Q: The target is a CBS domain-containing protein from a bacterium, and the binder is a 68-residue minibinder. All structures here, and every gain, loss or tie, are computed estimates, not laboratory measurements.
Target sequence: MKVVELMNKNVVTCHPSEKLNIILNKLELFKIAGMPVVDKGKLVGIISQSDILKGLKSGAIGDISVADVMTADVITVSPTESAVLVAKIMIEKHVNRIPIMDNEKLVGIVTRGDIIKAVAECG
Starting binder, the first incumbent (the best design so far): SATKAYYDVQFLKLFVQHEGDREAVRARYAGASLEEQEAAEKRLAREQYAESRPLFRRSREALRRERQ

Structure prediction before any mutation:
Amino acid sequence: MKVVELMNKNVVTCHPSEKLNIILNKLELFKIAGMPVVDKGKLVGIISQSDILKGLKSGAIGDISVADVMTADVITVSPTESAVLVAKIMIEKHVNRIPIMDNEKLVGIVTRGDIIKAVAECG
Amino acid sequence: SATKAYYDVQFLKLFVQHEGDREAVRARYAGASLEEQEAAEKRLAREQYAESRPLFRRSREALRRERQ
Repeated sequence: MKVVELMNKNVVTCHPSEKLNIILNKLELFKIAGMPVVDKGKLVGIISQSDILKGLKSGAIGDISVADVMTADVITVSPTESAVLVAKIMIEKHVNRIPIMDNEKLVGIVTRGDIIKAVAECG
Repeated sequence: SATKAYYDVQFLKLFVQHEGDREAVRARYAGASLEEQEAAEKRLAREQYAESRPLFRRSREALRRERQ
């Protein structure tokens, strides 16, 4: 089973300059726990609800931007890779979501829930 | 290869088990503060990482031997 077969193609993203309160609202609106960070068409990070909560404990909420708390070293995979590779990365690297890149273009995202759903549907 | 297929199944089984444990921790701490929930999830992540290390090690060794 390839990543392209199970990935979410409608990827909700944010910009590194956005403020954390706006990102919390975005996460709730789209019912997601994290999203890729894109600047000038390039993937520059990933931010999660957990990252935001950690940032709020350390500083003033109104002054903290996505760039201040995001993970800049983003682990990504190609849409042609096996879903098993994604599962292995999620286990080894303790990540809950992986952006899917085709050449330098963000084309999807996969979460742990997506893998569980795909495994359950295959039997 | 048969070796790769065997370990792919083992990793998927481990992944499913880990997600079940994560769901259980989330349910157990559902009424707790966000700080307590985060701490519980972090403790579980450390335990799951430790549980996974032998499987990754065996997989790498077995696949290395297959390539000889």
Is the double mutant, phenylalanine 11 to isoleucine with phenylalanine 15 to tryptophan, both in the binder's first helix, a predicted upgrade over the incumbent?

A: No, it's a large predicted downgrade, and the starting design stays the incumbent. There, binder Phe11 packs against target Lys88, while Phe15 fills a pocket formed by target Ala87, Met90, Ile91, Arg112, Ile115 and Ile116. In the mutant the whole binder sits differently: Ile11 meets Ile116, and Trp15 lies against Ala83, Val84, Ala87, Ile115 and Val119. Perhaps the bulkier tryptophan does not fit Phe15's pocket, but the two changes cannot be separated.

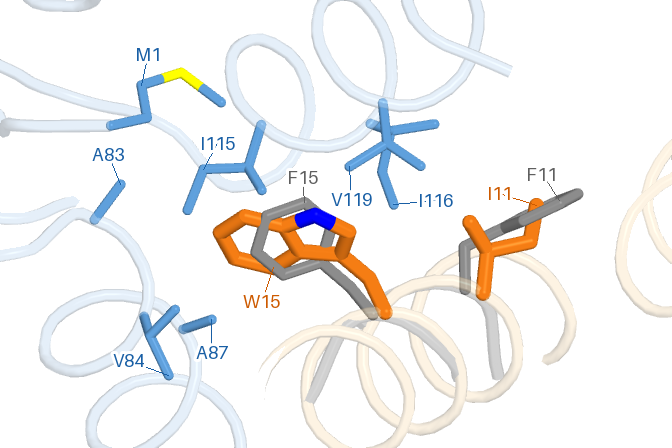
Binder changes Phe15 to Trp and Phe11 to Ile, old side chains gray and new ones orange, with target residues Met1, Ala83, Val84, Ala87, Ile115, Ile116 and Val119 in blue. The close-ups each come from a single predicted structure, whose polar contacts are dashed; a bond that most other predictions lack is treated as absent in the text.

Q: How is the predicted favourability of binding affected by threonine 3 to valine in helix one together with alanine 50 to arginine in helix two?

A: It goes up, by a clear margin in the predictions, so this double mutant becomes the incumbent. The contacts do not say why. Neither Thr3 nor Ala50 has a steady partner on the target, and neither Val3 nor Arg50 gains one. Any benefit may be indirect, and it cannot be assigned to one change or the other.

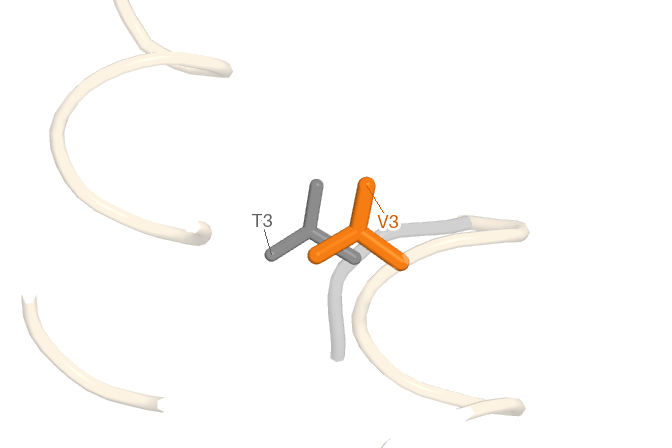
Binder change Thr3 to Val, with no target residue close enough to be drawn.

Q: Describe the change in predicted affinity when leucine 14 in helix one becomes phenylalanine and glutamate 38 in helix two becomes methionine.

A: Predicted affinity falls sharply, and the incumbent stands. Binder Leu14 rests on target Ile91, and Phe14 still does. The bigger difference is at 38: Glu38 lies along Lys54 and forms a salt bridge with Lys57, whereas Met38 moves onto Ser50 and Leu53. Binder Tyr49 also picks up Glu92. A likely reason is the lost charge pairing with the target's lysines, though the larger side chain at 14 could contribute.

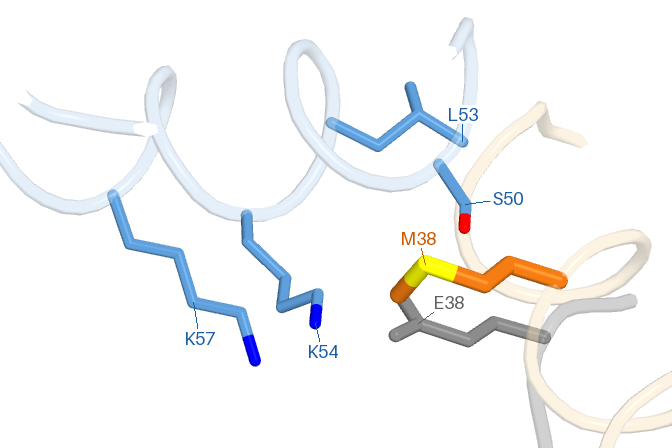
Binder change Glu38 to Met, beside target residues Ser50, Leu53, Lys54 and Lys57.

Q: Is alanine 45 to valine, in the second helix, a predicted upgrade over the incumbent?

A: No, it's a sideways move in the predictions, so the incumbent is kept. Ala45 packs against target His94 and also reaches it with a hydrogen bond from its own backbone. Val45 keeps the packing but not that hydrogen bond. Elsewhere, binder Glu19 gains a salt bridge with target Arg112, which may offset the loss.

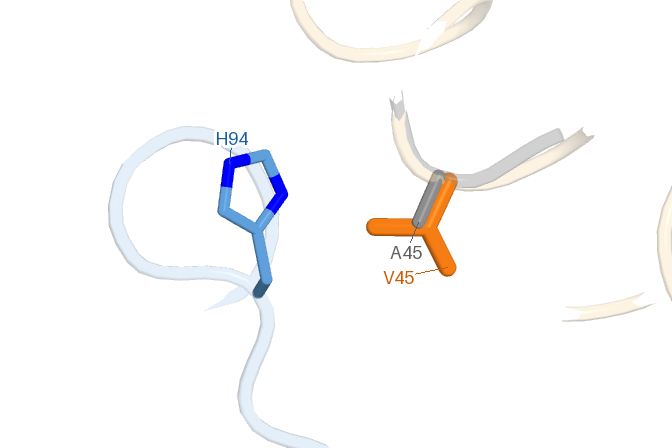
Binder change Ala45 to Val, next to target residue His94.

Q: How is the predicted favourability of binding affected by phenylalanine 11 to tyrosine, made alone in helix one?

A: It goes down, and by a lot, so the change is not carried forward. Tyr11 still packs against target Lys88, just as Phe11 does, but binder Phe56, over on helix two, loses its own contact with that lysine. Tyrosine is phenylalanine plus a polar hydroxyl, and this spot may tolerate that poorly. The contacts alone hardly account for so large a predicted drop.

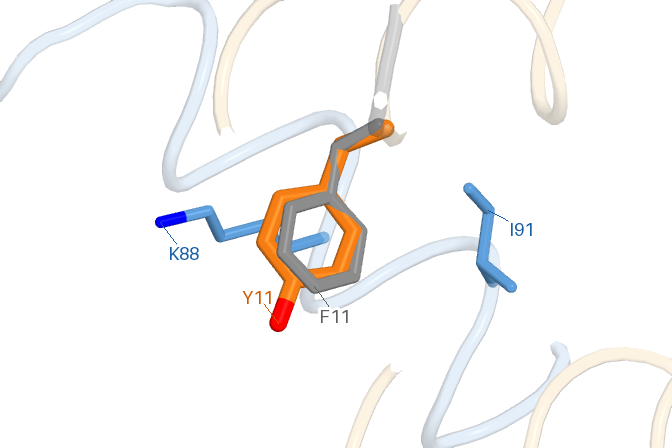
Binder change Phe11 to Tyr, near target residues Lys88 and Ile91.

Q: Describe the change in predicted affinity resulting from glutamate 19 to lysine, toward the end of helix one.

A: Predicted affinity falls steeply, leaving the incumbent in place. Glu19 lies against target Arg112 and Ile116, its negative charge close to the arginine's positive one. With Lys19 the model no longer settles on a reliable placement, so no new contacts can be read. The plain inference is charge: lysine would set a second positive group near Arg112.

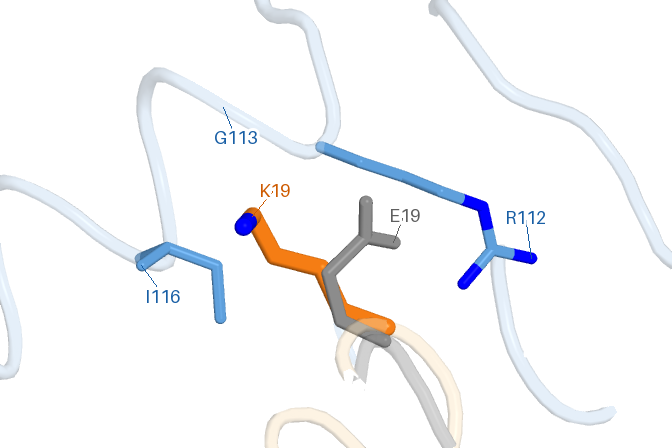
Binder change Glu19 to Lys, laid onto the earlier design's pose, with target residues Arg112, Gly113 and Ile116.

Q: Is the double mutant, phenylalanine 11 to tyrosine with glutamate 38 to arginine, a predicted upgrade over the incumbent?

A: No, it's a large predicted downgrade, and the incumbent holds. Tyr11 again keeps its packing on target Lys88. At 38, Glu38's contact with Lys54 and salt bridge with Lys57 both vanish, and Arg38 only grazes Leu53. A positive side chain facing two lysines is probably unfavourable. Still, tyrosine 11 is predicted to be costly by itself, so this result does not show how much arginine 38 adds.

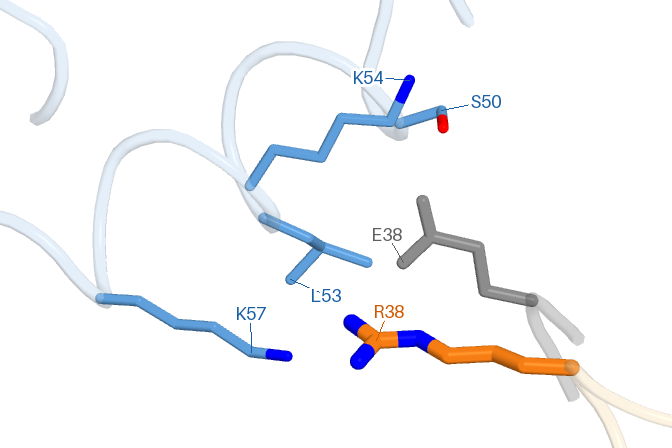
Binder change Glu38 to Arg, by target residues Ser50, Leu53, Lys54 and Lys57.

Q: How is the predicted favourability of binding affected by phenylalanine 15 to valine in helix one, paired with glutamate 35 to aspartate in helix two?

A: It goes down heavily, and the incumbent is unchanged. Phe15 touches six target residues, from Ala87 across to Ile116; Val15 touches only Val119, and the binder settles in a different pose. Glu35's faint contact with target Lys57 also disappears with Asp35. Valine is probably too small to fill the space the phenylalanine ring occupies, although the pairing leaves some doubt about each change's share.

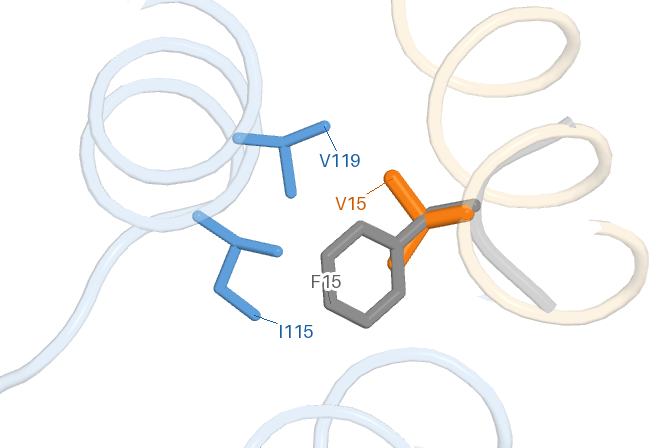
Binder change Phe15 to Val, the old binder laid onto the new pose, with target residues Ile115 and Val119.

Q: Describe the change in predicted affinity when glutamine 48, in helix two, becomes tyrosine.

A: Predicted affinity drops a long way, so the incumbent remains. Gln48 makes only a slight contact with target His94, and Tyr48 makes an equally slight one with Ile91. Around it, binder Glu35 gains a salt bridge with Lys57, Glu38 a hydrogen bond to Ser50, and Tyr49 packing on Glu92, while Phe56 loses Ile91. On balance those contacts do not explain the size of the fall.

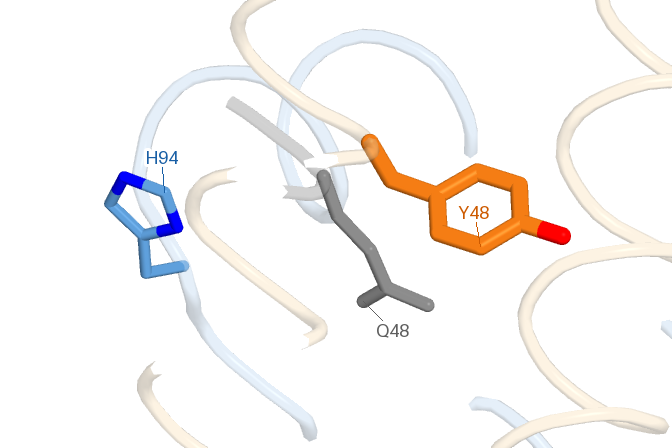
Binder change Gln48 to Tyr, near target residue His94.

Q: Is phenylalanine 56 to tyrosine, further along helix two, a predicted upgrade over the incumbent?

A: No, it's a large predicted downgrade, and the change is dropped. Phe56 packs against target Lys88, Ile91 and Glu92; Tyr56 keeps only Glu92. The pose shifts, and binder Tyr49 loses its packing on His94. The added hydroxyl may suit a greasy contact such as Ile91 less well than a plain aromatic ring does.

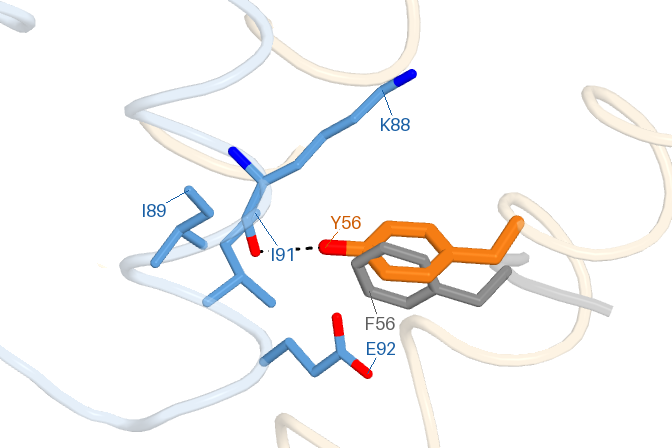
Binder change Phe56 to Tyr, with target residues Lys88, Ile89, Ile91 and Glu92.

Q: How is the predicted favourability of binding affected by leucine 14 to valine in helix one plus glutamate 35 to aspartate in helix two?

A: It is essentially unaffected in the predictions, so the incumbent carries on. Val14 packs on target Ile91 as Leu14 does, one greasy side chain standing in for another. Asp35 forms a salt bridge with Lys57, where Glu35 has only a weak contact. That extra pairing brings no visible net gain, though a small benefit could be hidden by a small cost at 14.

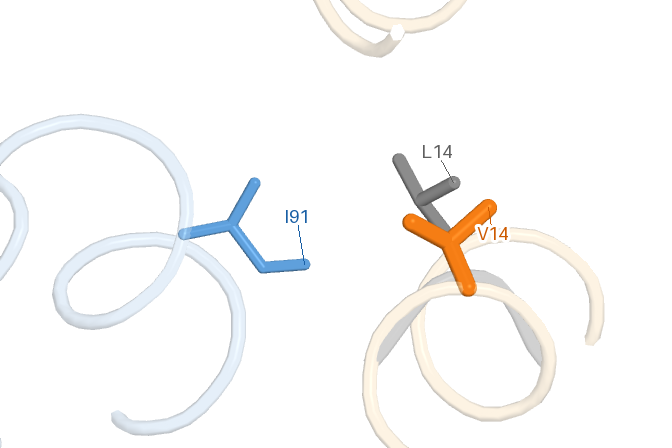
Binder change Leu14 to Val, against target residue Ile91.

Q: Describe the change in predicted affinity resulting from leucine 12 to aspartate in helix one.

A: Predicted affinity falls by a large amount, and the incumbent survives. Leu12 packs against target Val84. With Asp12 there is no dependable placement to read contacts from. The likely reason is simple: a charged side chain is a poor partner for valine's greasy surface.

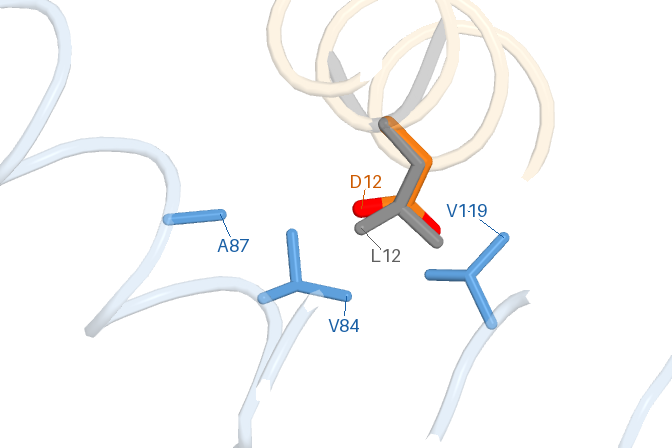
Binder change Leu12 to Asp, laid onto the earlier design's pose, with target residues Val84, Ala87 and Val119.

Q: Is the double mutant, phenylalanine 15 to glutamate with glutamate 38 to aspartate, a predicted upgrade over the incumbent?

A: No, it's a large predicted downgrade, with the incumbent retained. Phe15's broad packing and Glu38's contacts with Lys54 and Lys57 are what is at stake, and the model finds no trustworthy placement for either replacement. A negative charge among Met90, Ile91, Ile115 and Ile116 is probably the heavier burden, since aspartate 38 at least keeps its charge, but the trial does not separate them.

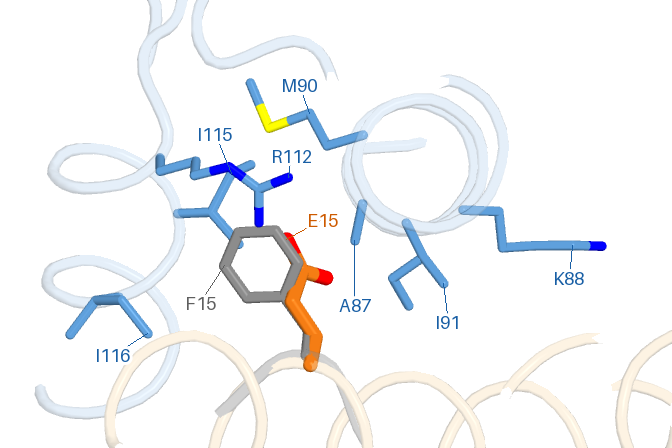
Binder change Phe15 to Glu, laid onto the earlier design's pose, with target residues Ala87, Lys88, Met90, Ile91, Arg112, Ile115 and Ile116.

Q: How is the predicted favourability of binding affected by serine 59 to glutamate, near the end of helix two?

A: It goes up strongly, and this mutant becomes the new incumbent, keeping valine 3 and arginine 50. Ser59 has no steady contact with the target, while Glu59 forms a salt bridge with target Lys88. Opposite charges meeting where nothing was engaged before is the likely source of the predicted gain.

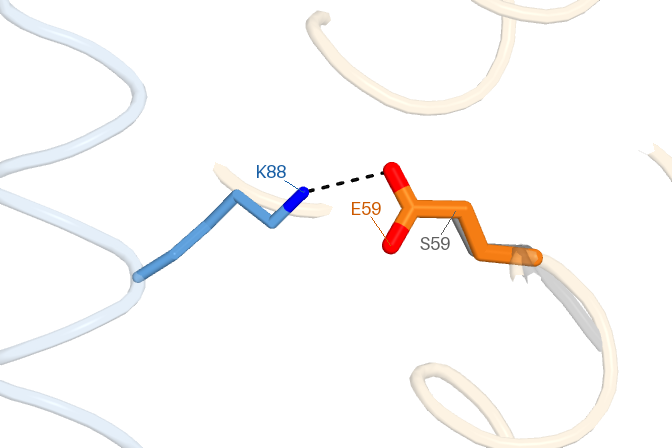
Binder change Ser59 to Glu, facing target residue Lys88.

Q: Describe the change in predicted affinity when leucine 12 becomes isoleucine and glutamate 19 becomes tyrosine, both in helix one.

A: Predicted affinity falls, clearly though less drastically than in the worst cases, and the incumbent stays. Ile12 keeps Val84 and adds Val119; Tyr19 keeps Arg112 and Ile116 and adds Gly113. More contacts, then, but a weaker prediction. One plausible reason is that tyrosine lacks the negative charge that glutamate places near Arg112.

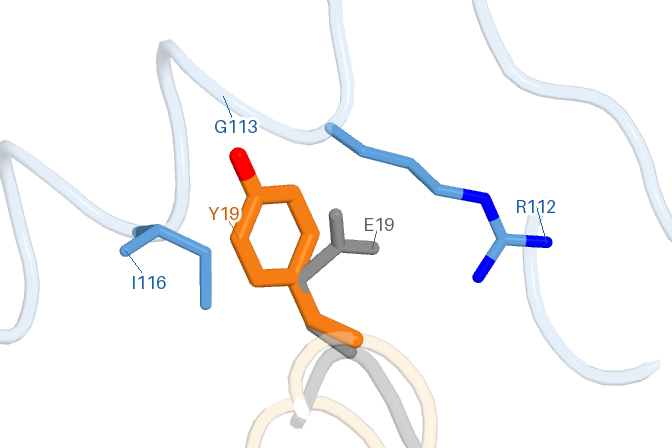
Binder change Glu19 to Tyr, beside target residues Arg112, Gly113 and Ile116.

Q: Is glutamine 17 to glutamate, in helix one, a predicted upgrade over the incumbent?

A: No, it's a sideways move in the predictions, and the incumbent is not replaced. Gln17 has no steady target contact and neither does Glu17. A new negative charge with no partner on the target would be expected to matter little.

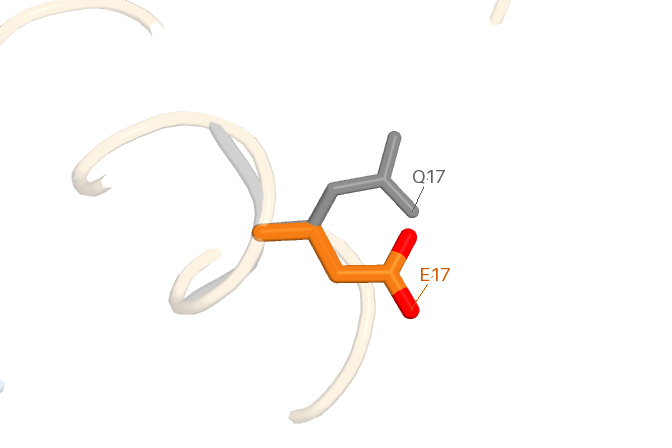
Binder change Gln17 to Glu, with no target residue close enough to be drawn.

Q: Which design finishes as the best, and how does it differ from the start?

A: It is the mutant carrying valine 3, arginine 50 and glutamate 59, predicted to bind far more strongly than the starting design.
Final binder sequence: SAVKAYYDVQFLKLFVQHEGDREAVRARYAGASLEEQEAAEKRLAREQYRESRPLFRREREALRRERQ

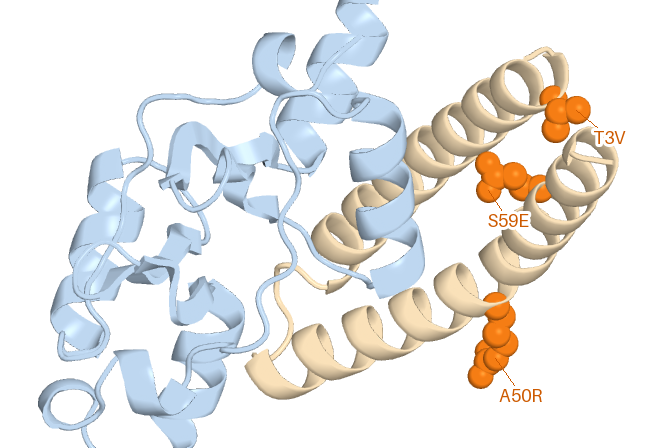
The whole final complex, target pale blue and binder pale orange, with the side chains that differ from the start as orange spheres.

Q: What does this target want from a binder?

A: The predictions favor a greasy first helix with charges at its edges. Phe15 is the broadest contact, and tryptophan, valine and glutamate there all come with large predicted losses, though always alongside another change. Phe11 and Phe56 are best left as phenylalanine, since tyrosine alone is predicted to hurt at either. Position 12 needs a greasy side chain against Val84, not aspartate. Position 14 seems to accept leucine or valine against Ile91.

Negative charge suits the target's basic residues: Glu59 with Lys88 is the clearest gain, and Glu19 near Arg112 should not become lysine. Keeping Glu38 by Lys54 and Lys57 looks prudent, but its replacements were never tried alone. Avoid tyrosine at 48, even without a clear reason. Position 45 tolerates valine, and 17 tolerates glutamate. Valine 3 and arginine 50 help as a pair, for reasons the contacts leave open. Above all, a longer contact list does not guarantee a better prediction.